The chemical problem at this site on an acyl-CoA thioesterase, from the Bacteroidota/Chlorobiota group, is one of mixed character. Its strands and loops set positively charged side chains beside small nonpolar ones and polar groups, and a binder has to accommodate them all at once.

Target sequence: MLKHVSKVRVRYADTDQMKVVYHGRYFEYFEQARGDMLRGLGLPYAEIERQGVLIVVIEAFAKYKKSLTYDDLLEIETTVREAPVAKIRIEYRVFREGDPDPFVEGYTVHSFLNAATGRPTRAPAQLIQLIEEALNVPGQRRA

The starting design is a helical minibinder of 81 residues: QDLIDILMFRALDILDEMASGKIDDEDEMRKKLQQLKDIEDMIKALAKARGSAADAISAEDAKEVREAGEEAFEEWLRRNQ

Structure prediction before any mutation:
């Protein structure tokens, strides 16, 4: 599987009246983490967009197990288990640094649009190739 | 909802199924590939009839999906010999 870890320091502005991270902020953390993952593959969002493909979120899910607060250092693990064809599923685990148990778990599912038409299209071939190479089995899927 | 949108969604679902590794029947794989070819033909016909630049781009996208389906079928044959 492809894994990437992003680090995020919780800011005061991320917290709500209960002095914990507002639940909606986690989707922003997920977005930052998947952007970092793509950048780490050498194919950032901006390059995919320049190639004429938009990545759109069609599903988002988060399960909140424990609360995080101001100045916590988060480690956001992204996981991709298979190369995309028409959709890519990305899984997230949010840890507080030094704590082995996840505080938040979730996933997003994305589809691809042709930017010129706004219509569905396949995942970019370069993205498929880079993910297949990172999965250590080029041209094959592992169960 | 635009008919070409619907056809492209269906083509991409078919391609996902072909690439999934969950199909173990060669005749089913051949049927899926034929469905991609049929969808490509339908989108091309719609694009010709409607004459828009966006529809012509979608016809090229449909061709690329069918070509990816051919590659998925060839890969399936290699894995299932």
């Amino acid at each position: 599987m492809l894994k990437h870890v992003s680090k995020v320091r919780v800011r005061y502005a991320d917290t709500d009246q209960m002095k914990v991270v507002y639940h909606g902020r986690y989707f922003e953390y997920f977005e930052q983490a998947r952007g970092d993952m793509l950048r780490g593959l050498g194919l950032p969002y901006a390059e995919i967009e320049r190639q004429g493909v938009l990545i759109v979120v069609i599903e988002a899910f988060a399960k909140y197990k424990k609360s995080l607060t101001y100045d916590d250092l988060l480690e956001i693990e992204t996981t991709v288990r298979e190369a995309p064809v028409a959709k890519i599923r990305i899984e997230y685990r949010v840890f507080r640094e030094g704590d082995p148990d996840p505080f938040v778990e979730g996933y997003t599912v994305h589809s691809f649009l042709n930017a010129a038409t706004g219509r569905p299209t396949r995942a970019p071939a370069q993205l498929i190739q880079l993910i297949e190479e990172a999965l250590n089995v080029p041209g094959q899927r592992r169960a | 909802q635009d008919l070409i949108d619907i056809l492209m969604f269906r083509a991409l679902d078919i391609l996902d199924e072909m690439a999934s590794g969950k199909i173990d029947d060669e005749d089913e794989m051949r049927k899926k590939l034929q469905q991609l070819k049929d969808i490509e033909d339908m989108i091309k016909a719609l694009a010709k009839a409607r004459g828009s630049a966006a529809d012509a781009i979608s016809a090229e996208d449909a061709k690329e999906v069918r070509e990816a389906g051919e590659e998925a079928f060839e890969e399936w044959l290699r894995r299932n010999q």

Binder helix 1 runs past the target's V85, A86, R119 and P120, while helix 3 meets target N114, T117, R119 and R122. All structures and binding effects here, however plausible, are computed and have not been measured. Each round mutates the working design, the best so far, and is compared with it.

## Round 1: D2T + D5R + S58E + R79G

Binder D2, in a loop, and D5, on helix 1, form salt bridges with target R119. On helix 3, S58 hydrogen-bonds to the same arginine and R79 grazes target R141. Mutating all four is predicted to be severely damaging, and no reliable binding pose emerges. Removing two acids and adding a positive charge near R119 is a likely cause, though no mutation is isolated.

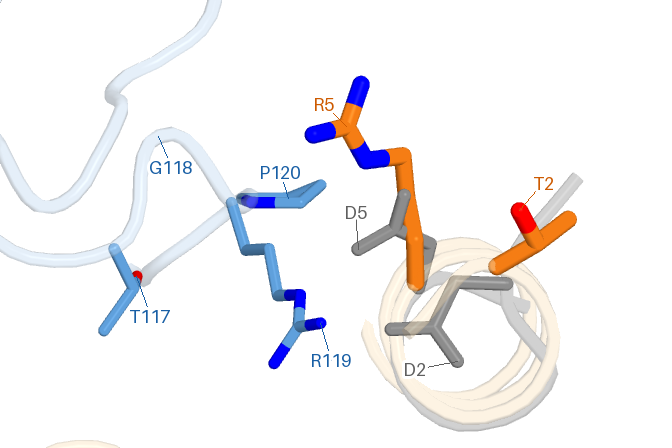
D5R and D2T near target T117, G118, R119 and P120, with old side chains in gray, new ones in orange and target residues in blue. These views use one predicted model apiece and draw its polar contacts as dashes; the text follows the consensus of the predictions, so the two can differ.

## Round 2: L12F

Binder L12, on helix 1, sits against target A86, P120, T121 and R122. The phenylalanine variant is expected to be a far weaker binder. It cannot be placed on the target with confidence, which suggests that a rigid aromatic ring is too bulky for this space.

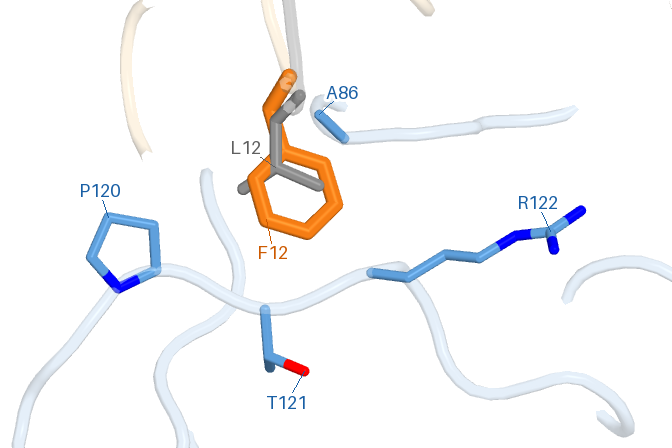
L12F with target A86, P120, T121 and R122.

## Round 3: E75D

This mutation shortens an acid on binder helix 3 that has no lasting contact with the target. It is predicted to be tolerated, with essentially no change. The aspartate also stays out of the interface, and the working design keeps E75.

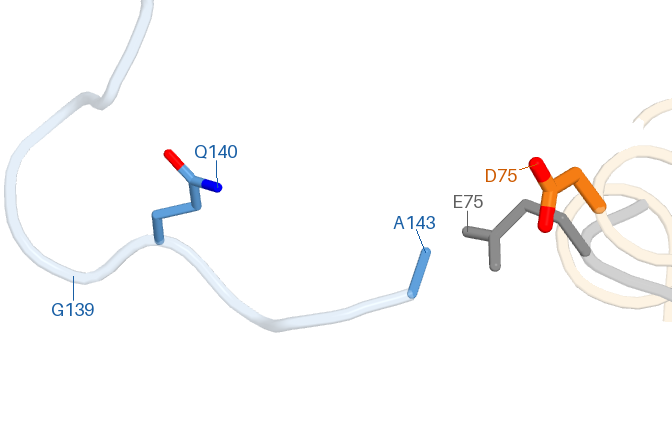
E75D with target G139, Q140 and A143.

## Round 4: E64P

Binder E64, on helix 3, only brushes target R122. Proline here is predicted to diminish binding. The light contact remains, but binder I4 loses its packing on target R119, and binder D16 its packing on target V85. Proline lacks the backbone NH that a helix uses for hydrogen bonding, so a distortion may be spreading across the interface.

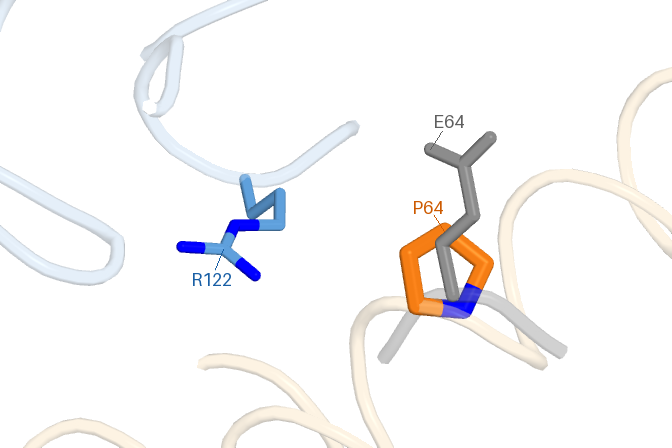
E64P beside target R122.

## Round 5: L12P

Proline replaces the binder leucine that contacts target A86, P120, T121 and R122. The variant scores below the working design. Of those partners only P120 remains, and neighboring contacts shift: binder D13 gains a salt bridge with target K87, for example, while D16 slips off target V85. Proline probably underfills the space and strains helix 1.

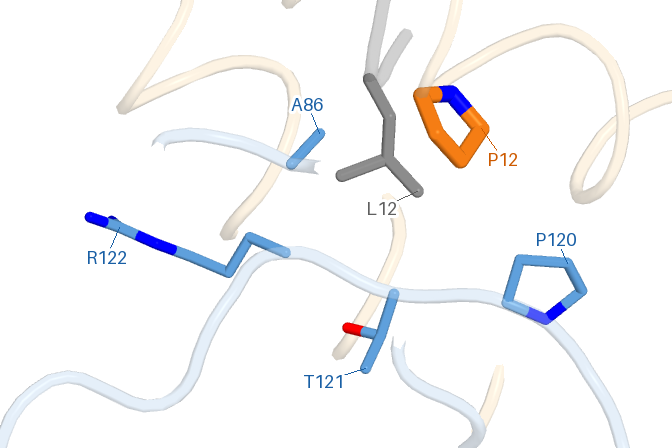
L12P with target A86, P120, T121 and R122.

## Round 6: D16E

Binder D16, on helix 1, rests on target V85 and hydrogen-bonds to the backbone of A86. Lengthening it to glutamate is predicted to be advantageous. E16 packs against both V85 and A86 and hydrogen-bonds to the backbones of A86 and K87. The extra methylene may help the carboxylate reach along this loop. D16E joins the working design.

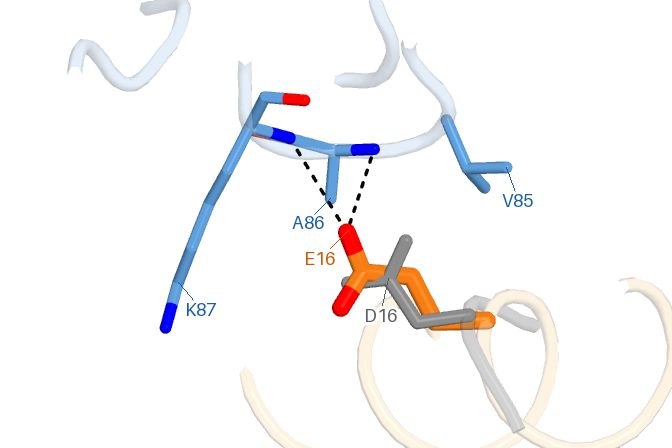
D16E with target V85, A86 and K87.

## Round 7: F9W

On binder helix 1, F9 lies against target P120. Tryptophan in its place is predicted to boost binding. W9 keeps P120 and extends to target S111, although binder D5 loses its packing and salt bridge with target R119. The larger ring probably helps by covering more of the strand surface. F9W is carried forward.

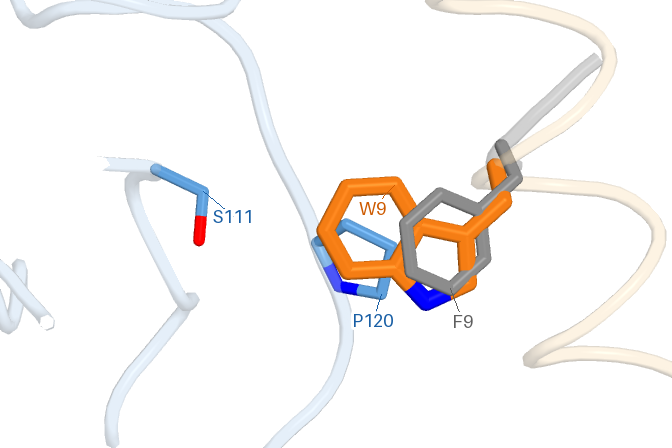
F9W with target S111 and P120.

## Round 8: D61N

Binder D61, on helix 3, hydrogen-bonds to target N114. Its neutral counterpart, asparagine, scores far below the working design, and the complex has no dependable pose. Since the shape hardly changes, the loss likely reflects the missing negative charge near the target's arginines, or the exchange of a hydrogen-bond acceptor for a donor.

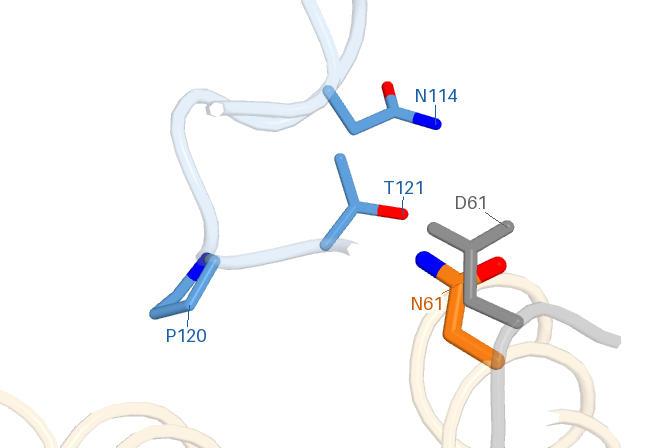
D61N with target N114, P120 and T121.

## Round 9: L3P + A62M + E64G + V65T

Binder L3, on helix 1, and A62, on helix 3, make no persistent target contact. Further along helix 3, E64 skims target R122 and V65 packs against it. The combined variant is expected to be a stronger binder.

T65 now hydrogen-bonds to R122, G64 still skims it, and P3 and M62 stay clear of the target. Binder D61 trades target N114 for a hydrogen bond to T121 and a backbone hydrogen bond with R122. Binder M8 gains packing on target R119, while binder A68 leaves R122. The new polar network is a plausible explanation, but no single mutation can be credited. All four enter the working design.

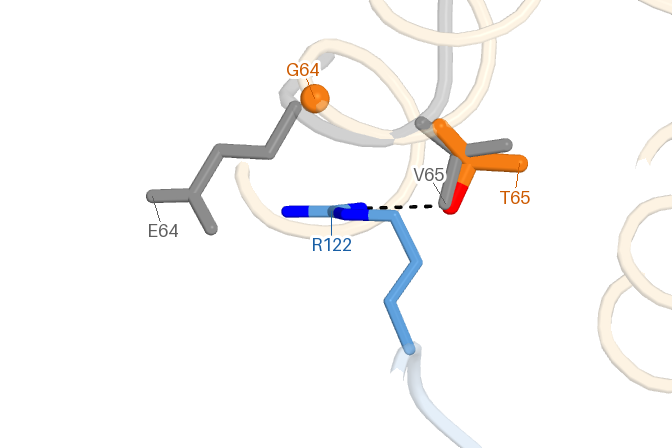
V65T and E64G beside target R122.

## Round 10: I4N + E16M + S58Y + G64E

Binder I4 packs against target R119, S58 hydrogen-bonds to it, E16 holds the target loop from V85 to K87, and G64 lies lightly against target R122. Changing them together is predicted to diminish binding sharply. No trustworthy pose is found, so the cause is uncertain. Methionine cannot reproduce the glutamate's hydrogen bonds, and tyrosine may crowd R119.

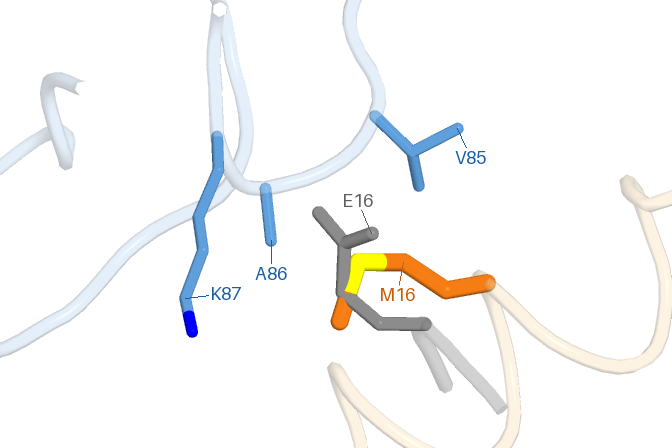
E16M with target V85, A86 and K87.

## Round 11: D5S

By now binder D5 makes only glancing contact with target G118, R119 and P120. Serine is predicted to be tolerated, scoring about level with the working design. S5 grazes R119 and P120, and binder A54 gains a backbone hydrogen bond with R119. With its salt bridge already gone, the aspartate apparently contributes little. The mutation is not adopted.

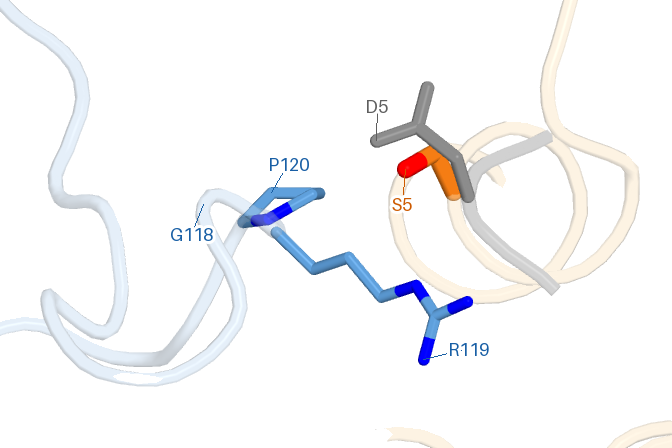
D5S with target G118, R119 and P120.

## Round 12: E16D

This reverts binder E16, which packs on target V85 and A86 and hydrogen-bonds to the A86 and K87 backbones. Predicted binding is about unchanged. D16 keeps its packing and hydrogen bond at A86, while binder W9 picks up target L113. That contact may offset the shorter reach, so glutamate's earlier advantage seems to depend on its surroundings. E16 stays.

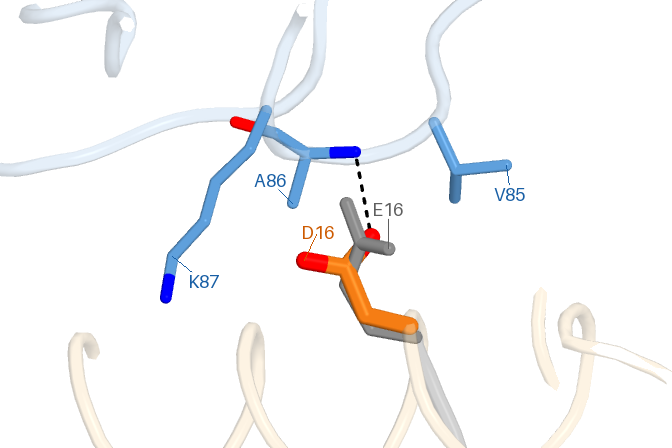
E16D with target V85, A86 and K87.

## Round 13: E16L

Leucine replaces the same binder glutamate, which meets the target loop through both packing and hydrogen bonds. This is predicted to be damaging. L16 contacts only target V85, and the bonds to the backbone disappear. The position appears to need a hydrogen-bond acceptor, which either acid can supply.

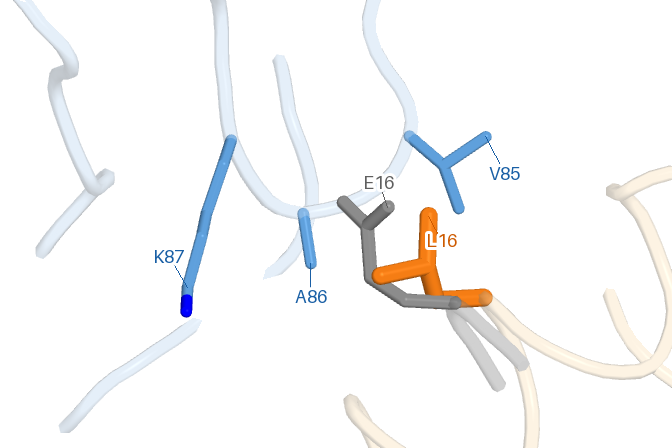
E16L with target V85, A86 and K87.

## Round 14: M8Y

Binder M8, on helix 1, lies across target R119 and P120. With tyrosine, the design is expected to be a much weaker binder. Y8 retains P120 but loses R119. A flexible methionine can probably follow the arginine's aliphatic stem in a way that a stiff ring cannot.

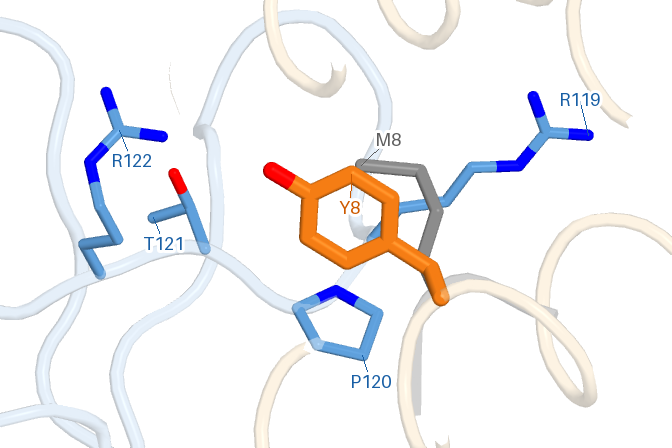
M8Y with target R119, P120, T121 and R122.

## Round 15: L15G

Binder L15, on helix 1, packs against target V85 and R122. The glycine variant scores below the working design. Only a faint contact with V85 survives. The likely cost is lost nonpolar packing, perhaps compounded by glycine's tendency to loosen a helix.

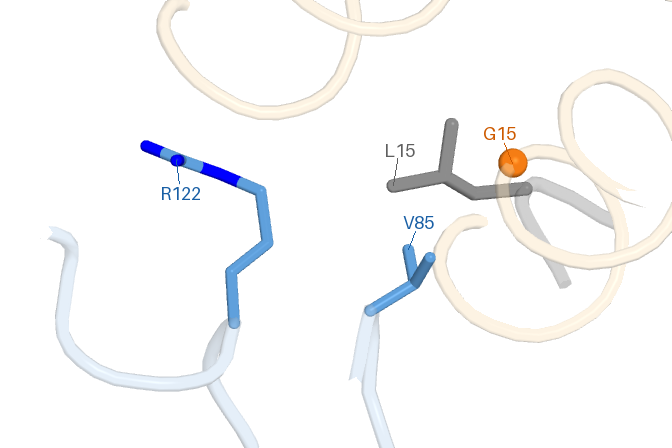
L15G with target V85 and R122.

## Round 16: W9N + A54P + S58E + T65I

Binder W9 covers target S111 and P120, and A54 grazes target T117 and R119. Binder S58 and T65 hydrogen-bond to target R119 and R122, respectively. Together the mutations are predicted to be heavily damaging.

N9 keeps only P120, and P54 just brushes T117. E58 hydrogen-bonds to T117, but both it and I65 now merely pack against their arginines. Binder M8 loses R119, and binder D61 loses its salt bridge and backbone hydrogen bond with R122. A weaker hold on both arginines may explain the drop, though the individual effects cannot be separated.

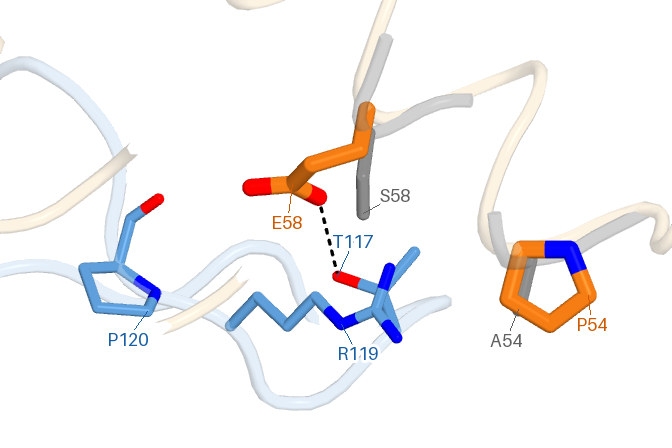
S58E and A54P with target T117, R119 and P120.

## The final design

The best design overall comes from round 9 and carries L3P + F9W + D16E + A62M + E64G + V65T. It scores far above the starting design, and its interface is predicted with confidence.

Final sequence: QDPIDILMWRALDILEEMASGKIDDEDEMRKKLQQLKDIEDMIKALAKARGSAADAISAEDMKGTREAGEEAFEEWLRRNQ

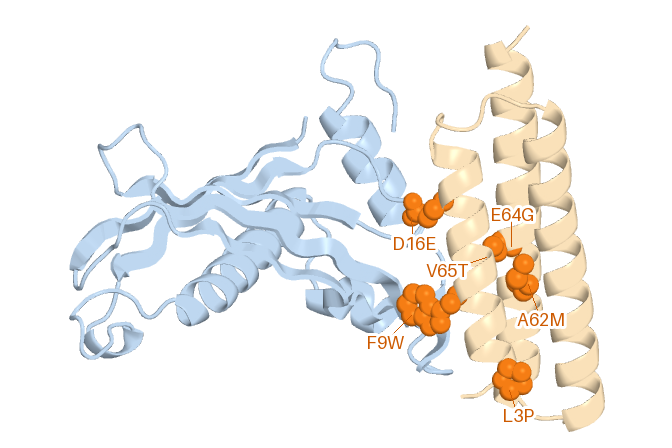
The final complex, with the target in pale blue, the binder in pale orange and side chains that differ from the start as orange spheres.

## What this target wants

The predictions favor a fitted nonpolar face on binder helix 1: flexible methionine at position 8 over target R119 and P120, a large aromatic at 9 over S111 and P120, leucine at 12 between A86 and P120, and leucine at 15 against V85 and R122. Binder position 16 does best with an acid that hydrogen-bonds to the target loop's backbone.

Around the target's arginines, the predictions favor acids and small hydroxyl side chains. Binder D61 has the clearest support, and in the final model it joins T65 in holding target R122. Binder D2, D55 and S58 engage target R119, and D13 pairs with target K87, although none of these, nor T65, is tested alone. Binder positions 5 and 75 accept the modest changes tried.

The predictions argue against aromatic rings at binder positions 8 and 12, proline at 12 or 64, glycine at 15, a nonpolar residue at 16 and removal of the charge at 61.